Designing a nanobody against integration host factor subunit alpha

This site poses a problem of mixed chemistry: oily side chains lie among charged ones, and a binder must cover the former without stranding the latter. The target is integration host factor subunit alpha from Gammaproteobacteria, part of a DNA-bending protein.

Target sequence: MALTKADMVEMLYEQLGLNKREAKELVESFFEEVRLALENGRDVKLSGFGNFVLRTKKERPGRNPKTGQEIPISARRVVTFRPGQKLKARVEAYAGNQQ

Starting nanobody: QVQLQESGGGLVAAGGSLRLSCAASGNTLDDYLTGWYRQAPGKERELVASIIDADLTYYADSVKGRFTISRDNAKNTVYLAMASLKPEDTAVYYCAALDLAAIFLGRSSRKKNGYWGQGTQVTVSS

The predicted pose of the binder on its target:
Amino acid sequence: MALTKADMVEMLYEQLGLNKREAKELVESFFEEVRLALENGRDVKLSGFGNFVLRTKKERPGRNPKTGQEIPISARRVVTFRPGQKLKARVEAYAGNQQ
Amino acid sequence: QVQLQESGGGLVAAGGSLRLSCAASGNTLDDYLTGWYRQAPGKERELVASIIDADLTYYADSVKGRFTISRDNAKNTVYLAMASLKPEDTAVYYCAALDLAAIFLGRSSRKKNGYWGQGTQVTVSS
């Protein structure tokens, strides 16, 4: 079972009393800002949570392992999420089925 | 675990400006989604503005271009700069903070993660 935007909306309602419209707008605005930053080549740093980090992988020689034919590995921009220490500790401390 | 104290409210003429402060104690706001809410008499409380870190901000349409949220980590304080105030901005303004990670942990986080201040009155006279 995966966390969804709807679950985030429910958390905002439960903890802060935001109505459904306000919570949805906040969640959507947050992800839109993250998307825009990444599209424009900027990392996203969320203190106490983690970082979205951009890396550029350069084109380099490659080979098709089945045919032996040389095929260059093209340059590309990739996004990596790096969880922060606080988040890692909370995930590691969770006992799973104690709910 | 976090205690929040608002200040800076008061009476101001229409077109005027105020700056609200929300000072936090008990923990730093670094890891929190922090925001300002307001409740006018007879109305439901509404979100005004929120901030994550120093630059991920949200504003309600009714205040865009007039209000600015900011955070000073050294003072552990969130601000709401209000300009071009209108009588309809009259309300009690509340500061709130929610542990950012709790949003992403969902149901697995059962402890209290959200905190509220007591509020500060803003009155805009016509």

All structures and outcomes here come from computed predictions, and no affinity has been measured. Residues are numbered sequentially along each chain, not by an antibody scheme. Every replacement is in the binder, and each variant is built on and compared with the incumbent, the best design so far.

1. Should I expect Ala97 to Pro with Asn113 to Leu to leave predicted binding intact, or change it? Change it, greatly for the worse. In CDR3, Ala97 grazes the target's Leu16, while Asn113 rests on the target's Gln15 and hydrogen-bonds to it through the backbone. The variant cannot be placed with confidence. Proline may distort the base of the loop, but neither replacement is isolated. The starting design stays.

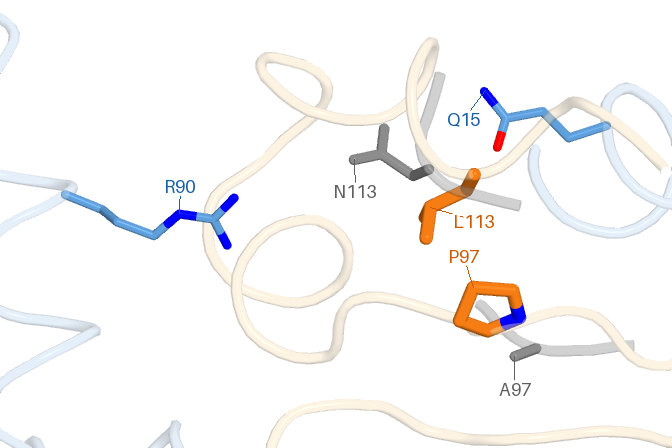
Asn113 to Leu and Ala97 to Pro with target Gln15 and Arg90, showing old side chains in gray, new ones in orange and target residues in blue. Only one of the repeated predictions is pictured each time, with dashes for its possible hydrogen bonds; some don't hold up in repeat predictions, and the text doesn't count them.

2. What is the predicted outcome of Leu105 to Ile with Ser108 to Thr? Essentially unchanged binding. At CDR3 position 105, isoleucine lies against the target's Arg90 just as leucine does, and Thr108 only brushes the target's Met11, where serine has no stable contact. These conservative replacements appear tolerated, but neither is kept.

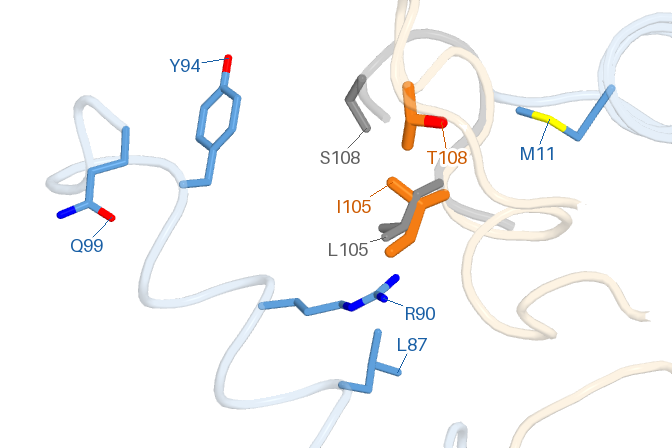
Leu105 to Ile and Ser108 to Thr, with target Met11, Leu87, Arg90 and Tyr94.

3. How would modelled binding shift if the binder took on Asn113 to Tyr? It would likely weaken. Tyrosine keeps both the packing and the backbone hydrogen bond with the target's Gln15. The binder's Lys111 adds a backbone bond to Gln15, while its Asp31 stops packing on the target's Gly48. This exchange does not clearly explain the decline, and Asn113 stays.

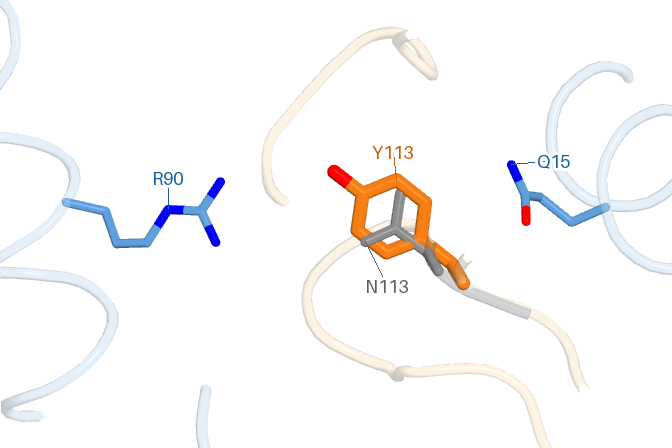
Asn113 to Tyr, with target Gln15 and Arg90.

4. Is Leu105 to Asn with Arg107 to Ser expected to enhance or reduce affinity? It is expected to reduce it. Asn105 gives up leucine's contact with the target's Arg90, whose long aliphatic stem probably suits a nonpolar neighbour. Ser107 merely skims the target's Met11 and Glu14, where arginine has no lasting contact, and the binder's Asp31 again loses its packing on Gly48. The incumbent stands.

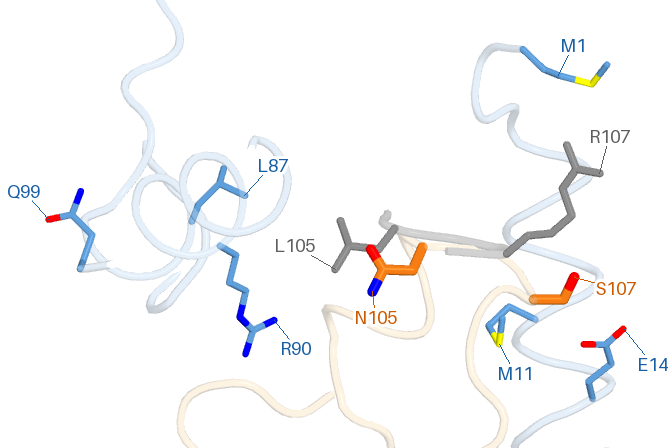
Arg107 to Ser and Leu105 to Asn, with target Met11, Glu14, Leu87 and Arg90.

5. In which direction does Tyr58 to Leu with Phe104 to His push predicted binding? Downward. In CDR2, Tyr58 hydrogen-bonds to the target's Glu25 and covers Leu26 and Ser29; leucine cannot make that bond and sits against Ser29, Phe30 and Glu33. In CDR3, Phe104 nestles among the target's Met8, Phe30 and Phe49, whereas the more polar histidine finds no steady partner. The pose moves, and new framework salt bridges evidently fail to compensate. Both are dropped.

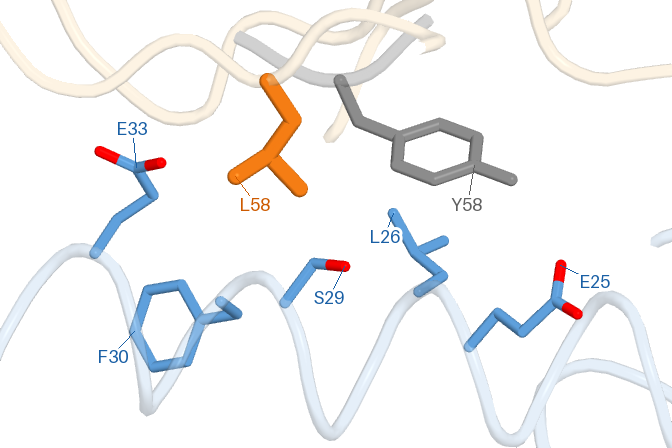
Tyr58 to Leu, with target Glu25, Leu26, Ser29, Phe30 and Glu33.

6. Should I expect Asp30 to Ser, Leu56 to Phe and Asn113 to Tyr to alter predicted binding? Yes, for the better. Leu56 in CDR2 hardly reaches the target, but phenylalanine packs against its Glu33, Val34, Val44 and Leu46. CDR1 position 30 only grazes the target's Ser47 either way, and Tyr113 behaves as in variant 3. The larger ring on a mostly oily patch is the likeliest cause, though it is not isolated. All three enter the new incumbent.

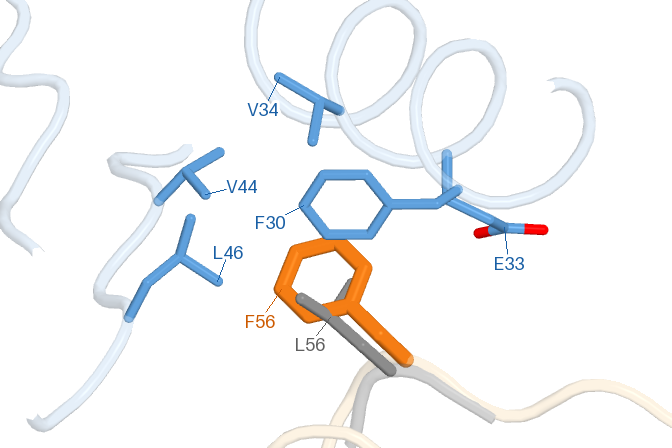
Leu56 to Phe, with target Phe30, Glu33, Val34, Val44 and Leu46.

7. What is the predicted outcome of Ala54 to Pro with Ile103 to Leu? Improved binding. In CDR3, Ile103 packs on the target's Met8 alone, while leucine, branching farther from the backbone, also reaches Met11 and Leu12. Pro54 in CDR2 lightly touches the target's Lys45 and Leu46, which alanine does not. The binder's Phe56 trades Leu46 for Phe30, and its Asp53 loses a hydrogen bond to the Ser47 backbone. Both replacements are carried forward.

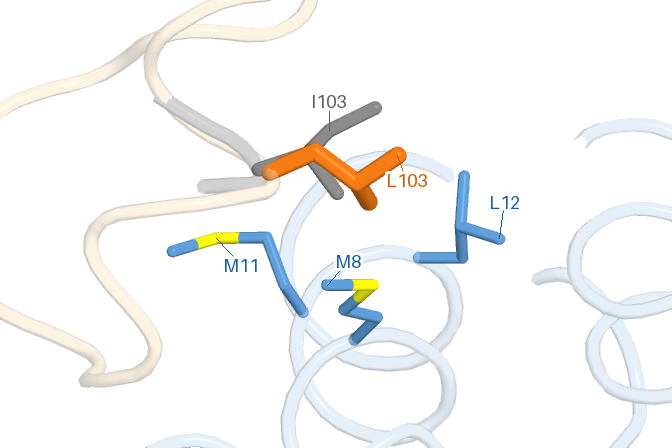
Ile103 to Leu, with target Met8, Met11 and Leu12.

8. How would modelled binding shift if the binder took on Phe56 to His with Tyr58 to Phe? It would likely weaken sharply. No reliable pose emerges. In the incumbent, Phe56 covers the target's Phe30, Glu33, Val34 and Val44, and Tyr58 hydrogen-bonds to its Glu25. A more polar ring at the oily patch and a missing hydroxyl beside the acid could each contribute. Neither is kept.

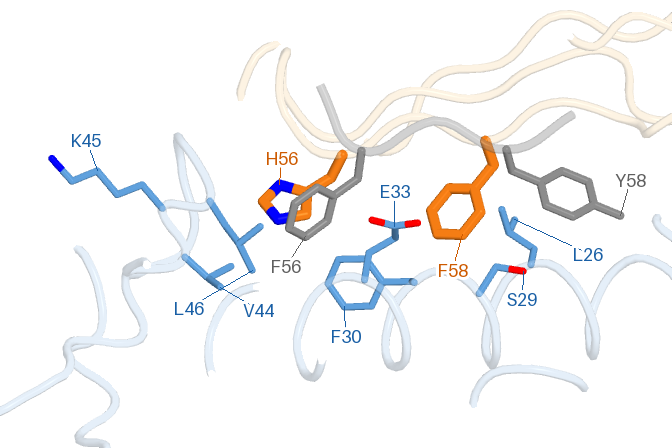
Phe56 to His and Tyr58 to Phe, with target Leu26, Ser29, Phe30, Glu33 and Val44.

9. Is Asp31 to Thr with Asp53 to Gln expected to enhance or reduce affinity? A reduction is expected. Asp31 in CDR1 hydrogen-bonds to the target's Ser47 and Gly48 backbone; threonine touches both but bonds to neither. Gln53 leaves aspartate's place against Ser47 to pack on the target's Leu46 and bond to its Lys45 backbone. The binder's Glu46 also nears the like-charged target Glu22. Lost bonds and repulsion may outweigh the gain, and the incumbent holds.

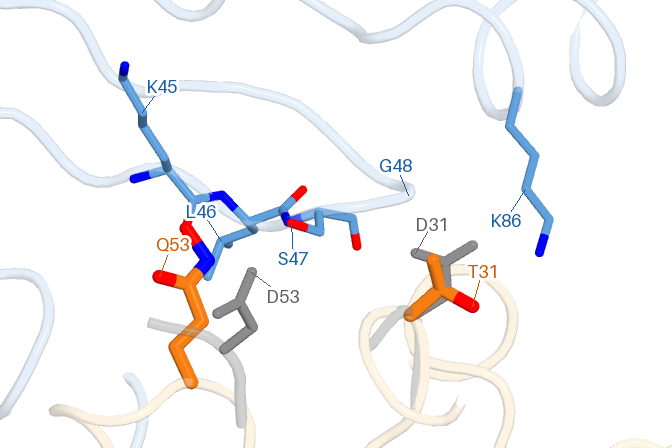
Asp53 to Gln and Asp31 to Thr, with target Lys45, Leu46, Ser47, Gly48 and Lys86.

10. In which direction does Asp31 to Asn with Tyr58 to Phe push predicted binding? Steeply downward. Asn31 keeps its contacts with the target's Gly48 but loses the hydrogen bond to Ser47, which the binder's Asp53 now bonds to instead. Phe58 lies on the target's Leu26 and Ser29 with no hydroxyl to offer Glu25. Removing a charge and a hydroxyl seems costly even with shape preserved, though their shares are unknown. Both are discarded.

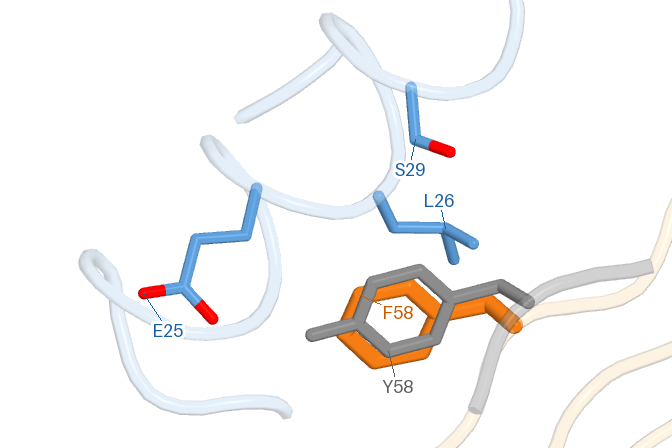
Tyr58 to Phe, with target Glu25, Leu26 and Ser29.

11. Should I expect Phe56 to Val to leave predicted binding intact, or change it? Change it, for the worse. Valine retains the target's Phe30 but loses Glu33, Val34 and Val44. This lone replacement suggests that being nonpolar is not enough here, and that the side chain must also span the patch. Phe56 stays.

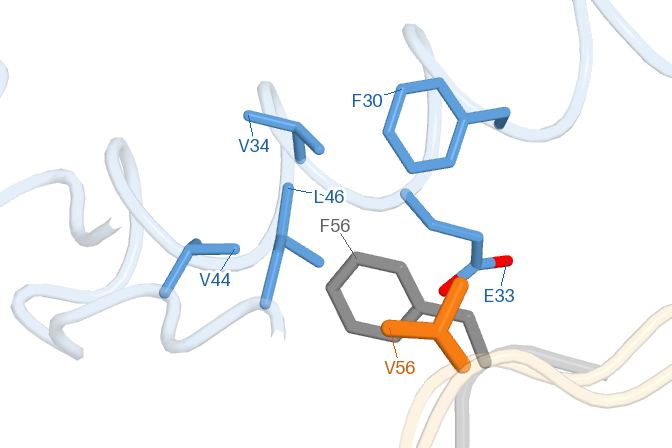
Phe56 to Val, with target Phe30, Glu33, Val34, Val44 and Leu46.

12. What is the predicted outcome of Ala96 to Glu, Asp99 to Val and Leu100 to Thr? Severely impaired binding. The model finds no trustworthy pose for this CDR3 variant. Valine cannot reproduce Asp99's salt bridge with the target's Arg90. Glutamate adds charge where Ala96 skims the target's Leu16, and threonine adds polarity where Leu100 skims its Leu46, Ser47 and Phe49. Any of these could be responsible, and none is kept.

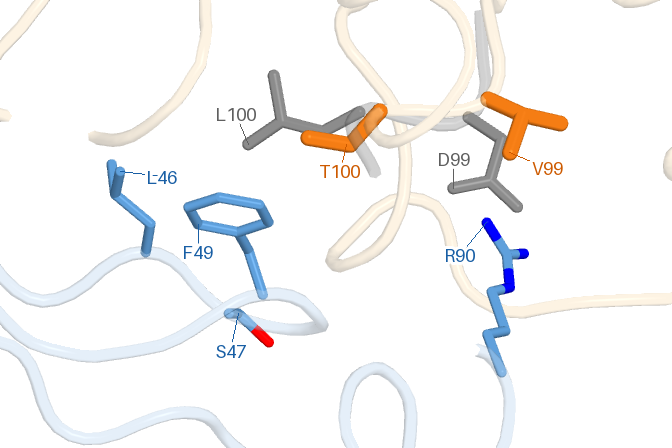
Asp99 to Val and Leu100 to Thr, laid onto the incumbent's pose, with target Leu46, Ser47, Phe49 and Arg90.

13. How would modelled binding shift if the binder took on Tyr113 to Leu? It would probably strengthen. Leucine gives up the backbone bond to the target's Gln15 but packs on Met11 and Leu12 as well as Gln15, which apparently suits this helix better. The binder's Ser30 and Arg45 gain hydrogen bonds, while its Leu33 and Leu47 lose contacts. Leu113 joins the incumbent. This points to Pro97 as the trouble in variant 1, although the background differs.

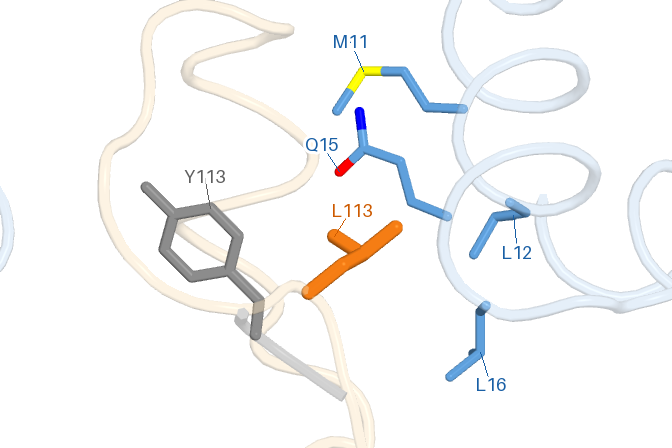
Tyr113 to Leu, with target Met11, Leu12, Gln15 and Leu16.

14. Is Asp55 to Glu with Phe104 to Leu expected to enhance or reduce affinity? It is expected to lower it. Leu104 keeps the target's Met8 and Phe49 but loses Phe30 and Phe31, so it probably underfills this aromatic cluster. Glu55 in CDR2 only brushes the target's Arg42, where aspartate has no stable contact, and the binder's Asp53 loses its backbone bond with Ser47. The incumbent remains.

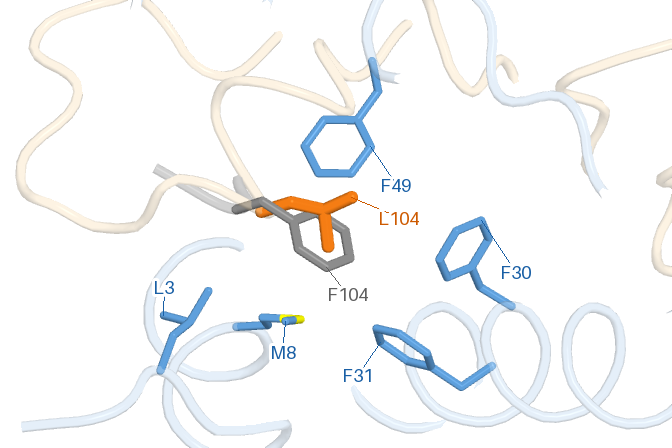
Phe104 to Leu, with target Leu3, Met8, Phe30, Phe31 and Phe49.

15. In which direction does Leu103 to Ile push predicted binding? Far downward. Isoleucine keeps the target's Met8 but loses Met11 and Leu12. Some CDR2 packing is gained, while the binder's Asp31 and Arg45 each lose a hydrogen bond. The two side chains are isomers, so branching appears decisive, supporting a role for Leu103 in variant 7. Leucine stays.

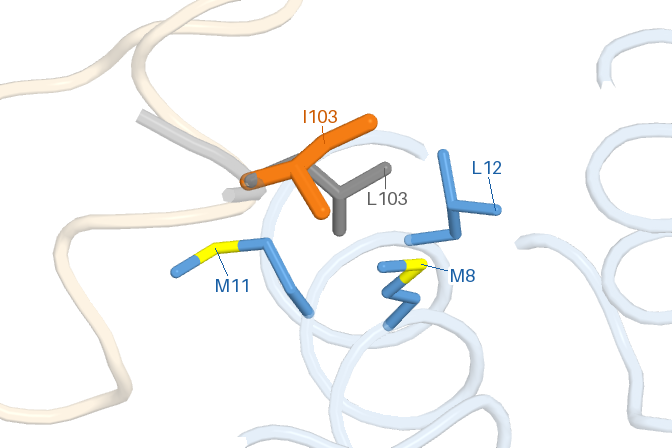
Leu103 to Ile, with target Met8, Met11 and Leu12.

16. Should I expect Pro54 to Tyr to leave predicted binding intact, or change it? Change it, much for the worse. Proline rests on the target's Lys45, whereas tyrosine makes no lasting contact. The binder's Ser30 and Arg45 lose backbone hydrogen bonds, although its Leu47 and Ile52 gain contacts. Proline may hold CDR2 in a useful shape, but the contacts alone do not explain so large a fall. Pro54 stays.

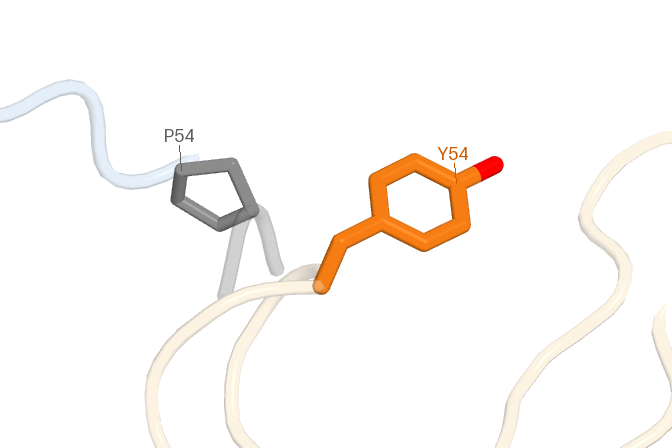
Pro54 to Tyr, with the old binder laid onto the new pose and no target residue close enough to draw.

The best design overall is variant 13, which carries Asp30 to Ser, Ala54 to Pro, Leu56 to Phe, Ile103 to Leu and Asn113 to Leu. Its interface is confidently modelled, and its predicted binding is far better than that of the start.

Final sequence: QVQLQESGGGLVAAGGSLRLSCAASGNTLSDYLTGWYRQAPGKERELVASIIDPDFTYYADSVKGRFTISRDNAKNTVYLAMASLKPEDTAVYYCAALDLAALFLGRSSRKKLGYWGQGTQVTVSS

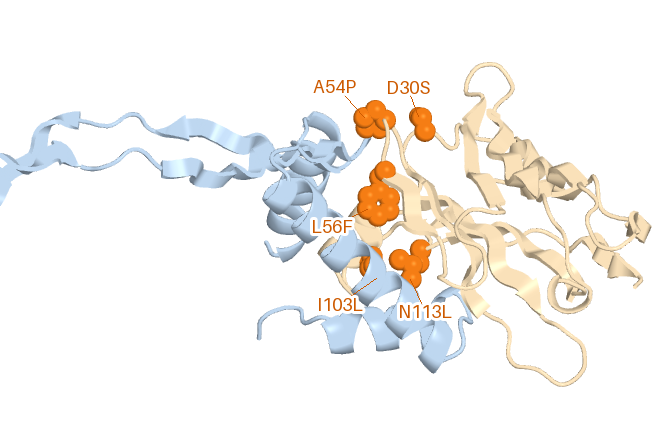
The whole final complex, with the target pale blue, the binder pale orange and side chains that differ from the start as orange spheres.

The predictions favor a binder that fits the target's oily surfaces closely. Leucines at binder positions 103 and 113 share the target's Met11 and Leu12. Phenylalanine at 104 fills the cluster of target Met8, Phe30, Phe31 and Phe49, and another at 56 covers target Phe30, Glu33 and Leu46. Proline is favored at 54, beside target Lys45, and either leucine or isoleucine appears acceptable at 105, against target Arg90.

Around this core, the predictions favor keeping polar partners matched, though these were changed only in combination. The binder's Asp31 meets target Ser47, Gly48 and Lys86, its Tyr58 bonds to target Glu25, and its Asp99 pairs with target Arg90. Its framework Glu44 and Arg45, never varied, bridge to target Arg21 and Glu22.

They disfavor isoleucine at 103, tyrosine at 54 or 113 and valine at 56. With less certainty, they also argue against proline at 97, smaller or more polar side chains at 104, and removing the charges at 31 and 99 or the hydroxyl at 58.